A phenylalanine on a surface loop stood out in this site on CheW, a chemotaxis coupling protein, here from Spirochaetota. Beside it lay a hydrophobic patch with charged residues around its rim.

Target sequence: MGHNNQYLTFRLEDEQYAVSVYSVREVLEYAPITRLPQTAAYLKGVINLRGVGIPVIDLRTKFGMPEVPVTKDTSIIVLDITGREGLLIIGALADSVQEVIELEARDIEPAPRFGNNLAVEYIQGIGKKDGKFIIILNMDKILSTDDVIDISHLDTQGTQIPISESTT

Starting 63-residue minibinder: MSEAQREFAEALAEARGDYRPTREAVAENPDEAIEQLEERGDEMEIYQQLMLIGYLWEYMREQ

Structure prediction before any mutation:
Amino acid sequence: MGHNNQYLTFRLEDEQYAVSVYSVREVLEYAPITRLPQTAAYLKGVINLRGVGIPVIDLRTKFGMPEVPVTKDTSIIVLDITGREGLLIIGALADSVQEVIELEARDIEPAPRFGNNLAVEYIQGIGKKDGKFIIILNMDKILSTDDVIDISHLDTQGTQIPISESTT
Amino acid sequence: MSEAQREFAEALAEARGDYRPTREAVAENPDEAIEQLEERGDEMEIYQQLMLIGYLWEYMREQ
């Protein structure tokens, strides 16, 4: 309730984006990612977060941006994604994470629609800070049904300690 | 039409995935940006669409 107007801002290239704080579990410094063979290019792989495997996606690759090297500012935003099969936890790479801001609903506008462009479906709304736009992303929409299925079938929870014995 | 306007229109019309729209180009060419989004938006990379939408949103609020 008190957090549904708060947004975590981050950068991809020179532009600001945001996600609802309600969806954010935590922000991590970049960590080495274990690559998974034969997955979509934007699915960078898996990280180990306190014994749990978290799939990591690269928003730059998903959006078709040019590659850039990892820097000291590169971060992983750990997010809850709500799908038909329940909660999915993923990491999203960002060039940097900035801050939490408060945007009132009246300060958030729907994206203007120009024709049949797909990007409008990824936009929850457009806000403004310091004279520049902030695109609020709908992370549930960015991942297609097929993407959610593919990610959910990865054994990311399989990094838990195997339980094979009831020998006590 | 200026050389910059021509390059902007040509890059979008050719769906060049390596062309990054700028705030300045859109502000100088808002009607062209709208036309290209309407005509060829689904042929652009997602980030190009996002940038055009955001810069057009800024332009329209300044009007």
């Amino acid at each position: 309730m008190g957090h549904n107007n708060q947004y975590l801002t981050f950068r991809l290239e020179d532009e600001q984006y945001a996600v609802s704080v309600y969806s954010v579990r935590e922000v991590l410094e970049y960590a080495p990612i274990t690559r998974l063979p034969q997955t979509a290019a934007y699915l960078k792989g898996v990280i180990n977060l306190r014994g749990v495997g978290i799939p990591v996606i690269d928003l730059r690759t998903k959006f078709g941006m040019p590659e850039v090297p990892v820097t000291k500012d590169t971060s992983i935003i750990v997010l809850d994604i709500t799908g038909r099969e329940g909660l999915l936890i993923i990491g999203a790479l960002a060039d940097s994470v900035q801050e939490v801001i408060e945007l009132e609903a009246r300060d958030i506008e729907p994206a203007p629609r120009f024709g049949n462009n797909l990007a409008v479906e990824y936009i929850q709304g457009i806000g403004k800070k310091d004279g520049k736009f902030i695109i609020i992303l709908n992370m549930d929409k960015i991942l297609s049904t097929d993407d959610v299925i593919d990610i959910s079938h990865l054994d990311t929870q399989g990094t838990q300690i195997p339980i094979s014995e009831s020998t006590t | 039409m200026s050389e910059a306007q021509r390059e902007f229109a040509e890059a979008l019309a050719e769906a060049r995935g390596d062309y990054r729209p700028t705030r300045e180009a859109v502000a100088e060419n808002p009607d062209e940006a709208i036309e290209q989004l309407e005509e060829r938006g689904d042929e652009m990379e997602i980030y190009q669409q996002l940038m055009l939408i955001g810069y057009l949103w800024e332009y329209m609020r300044e009007q």

That phenylalanine, the target's F114, was contacted by the binder's I34, L37 and E38 in helix 3, and L56 and M60 in helix 4. Helix 4 also ran across the target's F63, I123 and F133, while binder R20 and R61 formed salt bridges with target E13 and E109, respectively. All structures and effects described here came from computation, and none was measured in an experiment. Each mutant of the binder was built on, and compared with, the best design up to that point, called the template.

E38->G left predicted affinity about the same. The helix 3 glutamate had rested against the target's F114, whereas glycine only grazed F114, G115 and N116. This side chain apparently contributed little, and the template was kept.

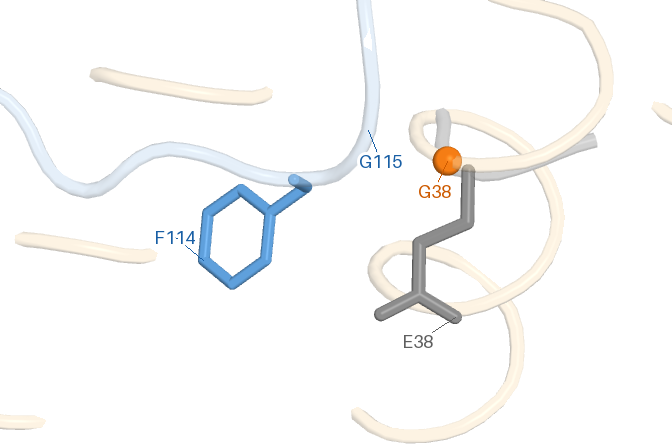
E38->G near target F114 and G115, with the old side chain in gray, the new one in orange and target residues in blue. Here and below, any dashes link polar atoms that lie close in one sampled model; the description keeps to bonds found in a majority of the models.

L37->H was predicted to impair binding severely. Leucine had lain against the target's F114 and N117, and with histidine the complex could no longer be modelled reliably. A polar ring was probably a poor substitute for an aliphatic side chain against this phenylalanine.

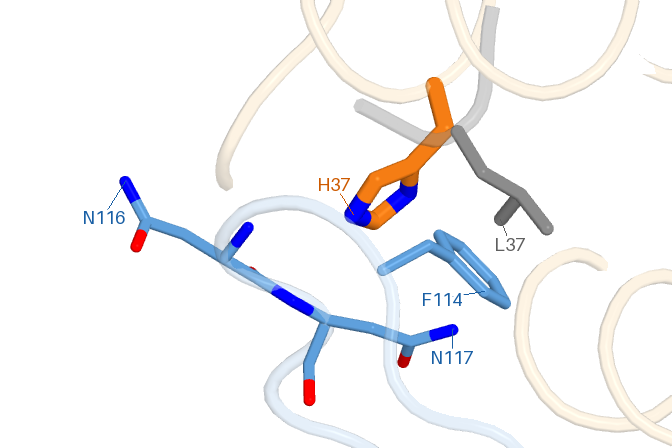
L37->H with target F114, N116 and N117.

With R23->H + Y55->L, predicted affinity rose. In helix 2, arginine had only brushed the target's E15, K132 and F133, and histidine made no lasting contact. In helix 4, tyrosine had touched target F133 and hydrogen-bonded to E15, while leucine kept only F133. Binder W57 gained contact with target G127, and binder Q49 lost its hydrogen bond to the L118 backbone. A compact hydrophobic group may have suited F133, but neither mutation was tested alone. Both entered the template.

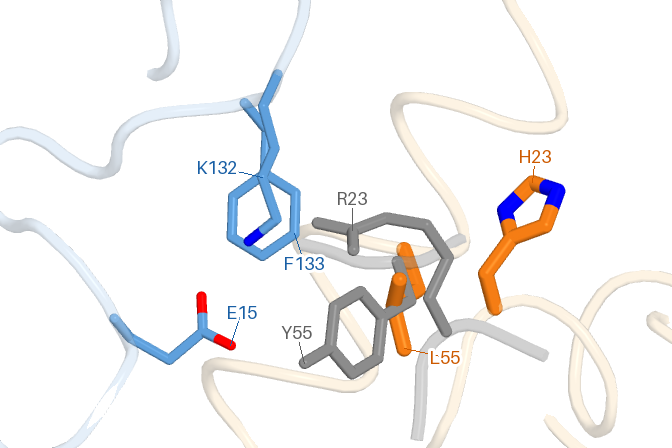
Y55->L and R23->H with target E15, K132 and F133.

Q49->Y + I53->F caused a steep fall in predicted affinity. On helix 4, glutamine had touched the target's N117 and A119 and hydrogen-bonded to the A119 backbone, while isoleucine fitted against P112, V120 and I123. The mutant had no dependable binding pose. The aromatic rings may have crowded this stretch, though either mutation could have been responsible.

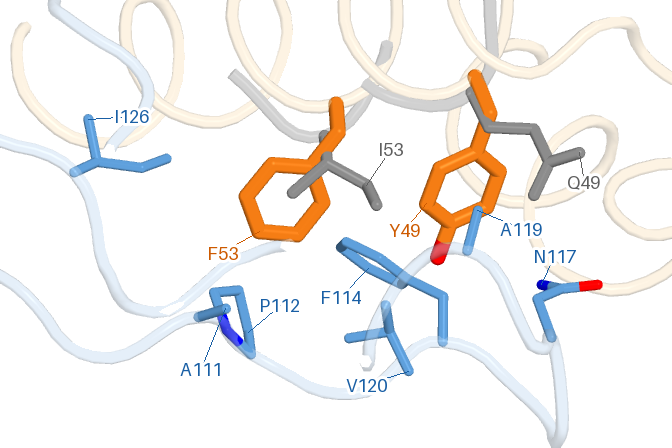
I53->F and Q49->Y with target residues including P112, F114, N117, A119 and V120.

D18->R was predicted to impair binding. Neither aspartate nor arginine at this loop position made steady contact with the target, so the contacts offered no explanation. Reversing the charge might have disturbed the binder loop that carried R20.

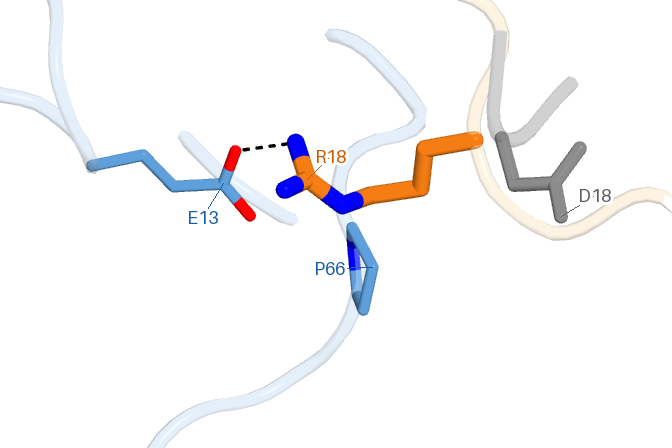
D18->R with target E13 and P66.

For E45->D + Y47->F, predicted affinity fell sharply. The binder's glutamate, in the loop before helix 4, had touched target G64. The tyrosine had lain against F63, G64 and M65, with a main-chain hydrogen bond to F63. Although both mutations were chemically conservative, no reliable complex emerged, and the effect of shortening the acid could not be separated from that of removing the hydroxyl.

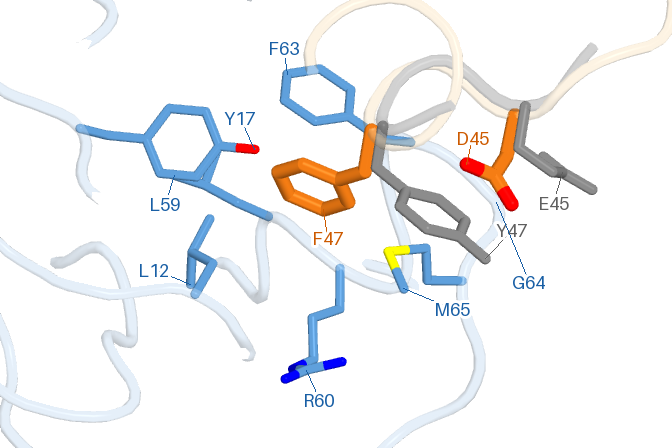
Y47->F and E45->D with target residues including Y17, F63, G64 and M65.

R20->H + Y47->S was predicted to impair binding greatly. Histidine lost the arginine's salt bridge to target E13. Serine kept the main-chain bond to F63, added a hydrogen bond to that backbone and still touched F63 and M65, but no longer G64. Binder H23 also gained a hydrogen bond to target E15. These polar gains seemingly could not make up for losing the charge, the ring or both.

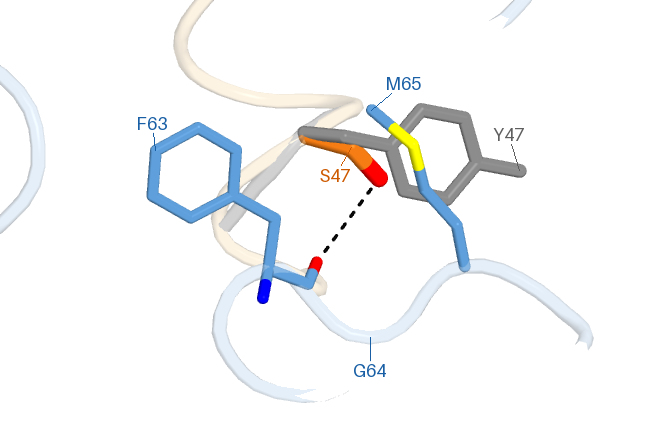
Y47->S with target F63, G64 and M65.

G54->A made little difference to predicted affinity. Glycine in helix 4 had scarcely reached the target's F133, whereas the added methyl met both F133 and I135. Binder M51 gained contact with F133, and E58 traded its hydrogen bond to the F133 backbone for a salt bridge with target K128. Meanwhile, binder L50 and W57 lost contact with target I135 and G127, respectively. Gains and losses may have cancelled, and glycine stayed.

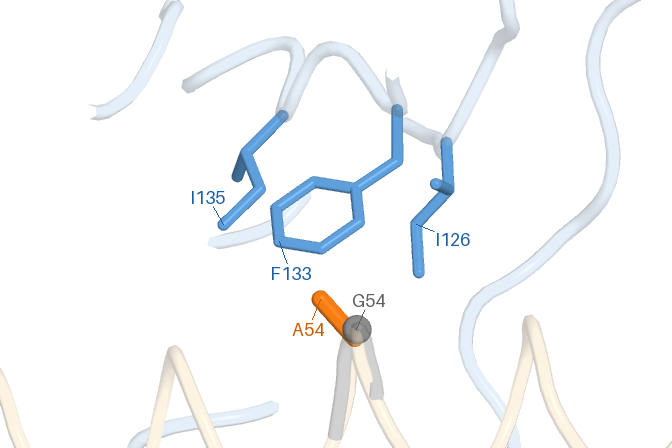
G54->A with target I126, F133 and I135.

E45->T was predicted to improve binding. Threonine touched the target's G64 just as glutamate had, and the differences lay nearby. Binder Y47 exchanged contact with target G64 for E15, M51 reached target Y17, and Q49 regained its hydrogen bond to the L118 backbone. Threonine often caps the start of a helix and may have seated helix 4 more favorably. The mutation joined R23->H and Y55->L in the template.

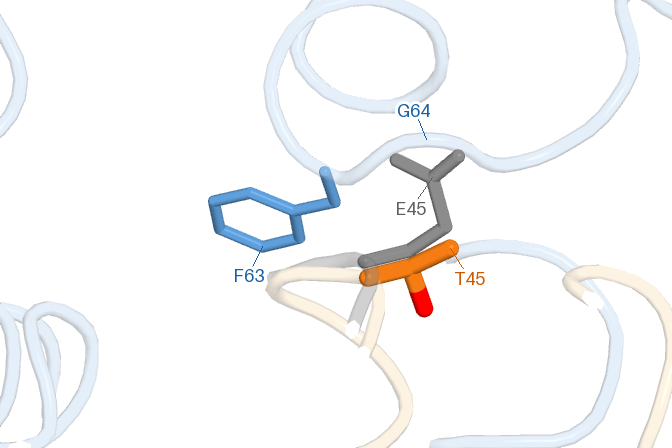
E45->T with target F63 and G64.

Predicted affinity fell with L56->F. Leucine in helix 4 had contacted the target's F114, and phenylalanine reached P112 as well. Binder L37 gained contact with target N117, but Q49 lost its bond to the L118 backbone and W57 its contact with K128. The larger ring may have nudged the helix out of its preferred position.

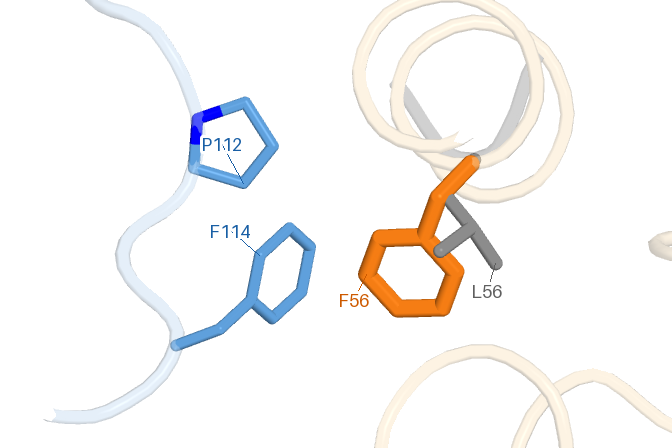
L56->F with target P112 and F114.

G41->P + Y47->G lowered predicted affinity. Proline in helix 3 lightly touched the target's N117, where glycine had made no steady contact. At position 47, the main-chain bond to F63 survived, but the tyrosine's packing against E15, F63 and M65 disappeared. Binder L37 and Q49 gained hydrogen bonds to N117, and I53 reached F114, while Q49 lost its bonds to the L118 and A119 backbone and L50 left I135. The loss of the ring was a plausible cause, though this pair did not isolate it.

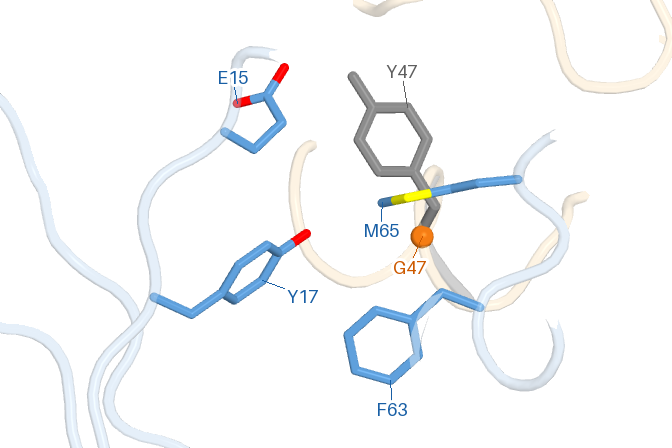
Y47->G with target E15, Y17, F63 and M65.

P21->V brought a large drop in predicted affinity. Neither residue made steady contact with the target, and losing binder Q49's hydrogen bond to the L118 backbone hardly explained it, since an earlier mutant had improved despite that loss. Proline's rigidity may have held the binder loop in shape next to R20.

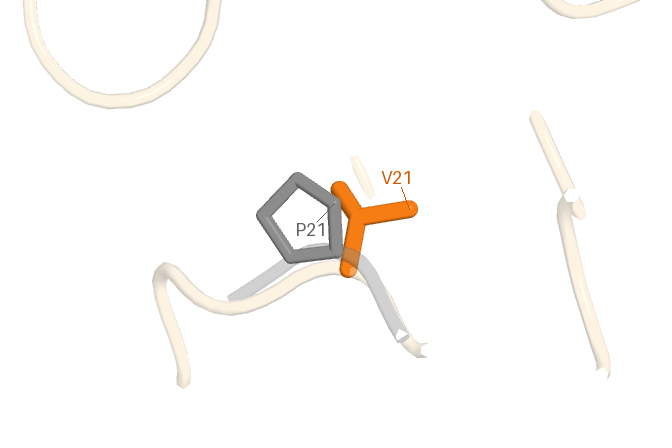
P21->V, with no target residue close enough to be drawn.

A33->F + M60->E had no clear effect on predicted affinity. Position 33 in helix 3 stayed out of contact. Methionine, late in helix 4, had rested on the target's P112, whereas glutamate only skimmed P112 and F114. Binder D18 gained contact with target P66, and L37 gained packing and a backbone hydrogen bond with N117, while R20 lost its salt bridge to E13. These shifts may have balanced out, and the template stood.

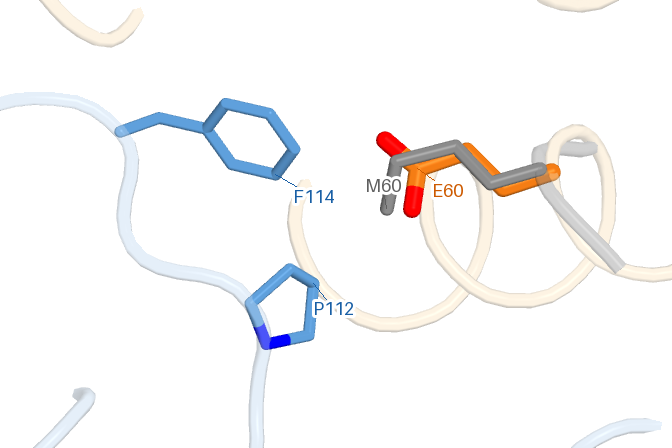
M60->E with target P112 and F114.

Predicted affinity was essentially unchanged by E10->R. This helix 1 position lay away from the target with either charge, which probably explained the tolerance. Binder Y47 lost its contact with target E15 at no evident cost, and the mutation was not adopted.

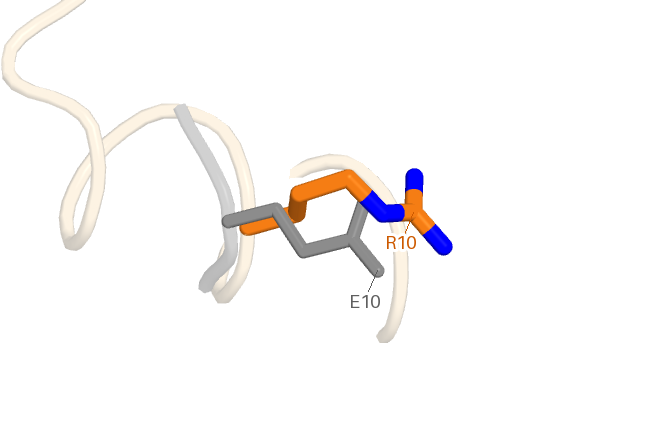
E10->R, with no target residue near enough to be shown.

M60->E + E62->S left predicted affinity level. The binder's methionine contact with target P112 vanished, and position 62 made no steady contact as either glutamate or serine. Together with the earlier M60->E mutant, this suggested that the methionine was dispensable. Neither mutation was kept.

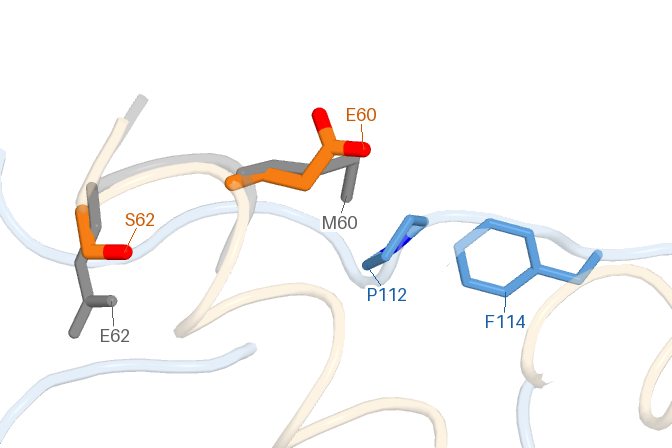
M60->E and E62->S with target P112 and F114.

R20->N was predicted to impair binding heavily. In the template, arginine formed salt bridges with the target's E13 and D14, whereas the short, neutral asparagine only brushed E15. This acidic loop appeared to need a long, positively charged partner, consistent with the earlier mutant carrying R20->H.

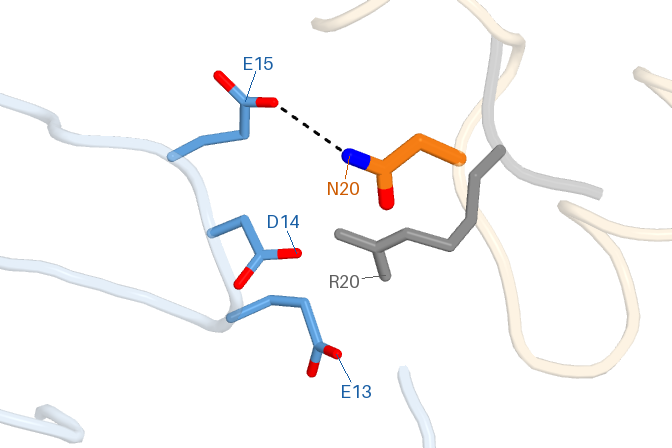
R20->N with target E13, D14 and E15.

Y47->G on its own sent predicted affinity far down. The main-chain bond to target F63 persisted, but packing against E15, F63 and M65 was gone. Binder M51 also lost target Y17 and F133, and E58 lost its bond to the F133 backbone. The tyrosine side chain thus seemed to support neighboring contacts as well as its own. The fall had been milder alongside G41->P, which may have partly compensated.

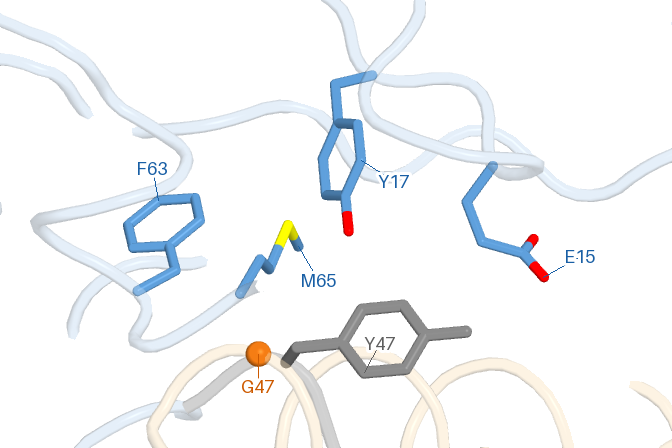
Y47->G with target E15, Y17, F63 and M65.

With H23->R + Y47->G, predicted affinity fell a long way. Position 23 made no steady contact with either residue, and glycine again kept only the main-chain bond to target F63. Binder M51 lost target Y17, W57 lost G127, and a like-charge approach between binder R61 and target K128 disappeared. Y47->G alone had cost similarly, so restoring the arginine offered no apparent rescue.

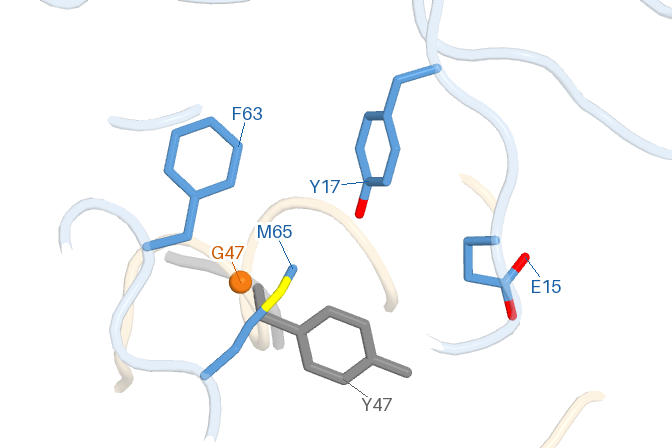
Y47->G with target E15, Y17, F63 and M65.

The best design overall carried R23->H + E45->T + Y55->L. It had a confidently modelled interface and higher predicted affinity than the starting binder.

Final sequence: MSEAQREFAEALAEARGDYRPTHEAVAENPDEAIEQLEERGDEMTIYQQLMLIGLLWEYMREQ

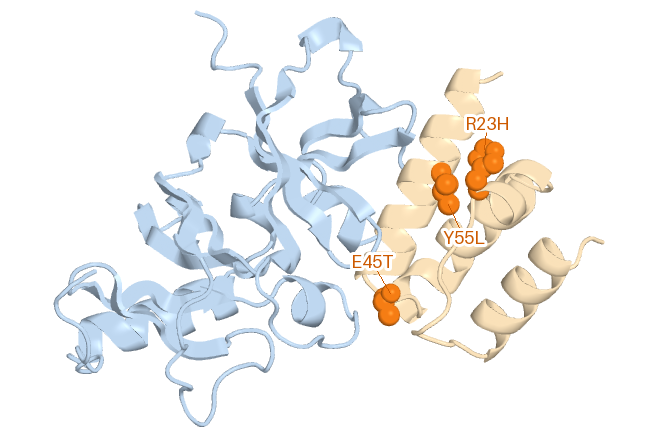
The final complex, with the target in pale blue, the binder in pale orange and side chains that differ from the start as orange spheres.

The predictions favored a binder that laid a largely hydrophobic helix across the site, with tyrosine at position 47 against the target's F63 and M65 and arginine at 20 facing E13 and D14. Around target F114, they preferred leucine to histidine at binder position 37 and to phenylalanine at 56. Threonine was favored at 45, just before helix 4, as was leucine at 55 against target F133, although only in combination with H23.

Binder I46, L50 and I53 covered the hydrophobic patch around target F63, Y122 and I123, and Q49 bonded to the backbone of L118 and A119. Binder W57 spanned target P112, I126 and F133, and both it and R61 engaged E109. These contacts persisted in the final model, but their individual worth was not isolated.

The predictions argued against shrinking binder residues 20 or 47, introducing aromatic rings at 49 and 53 together, and making the loop mutations D18->R or P21->V, even though those positions made no steady target contact in the template. Positions 10, 33, 38, 54, 60 and 62 tolerated the substitutions tried, with no predicted gain.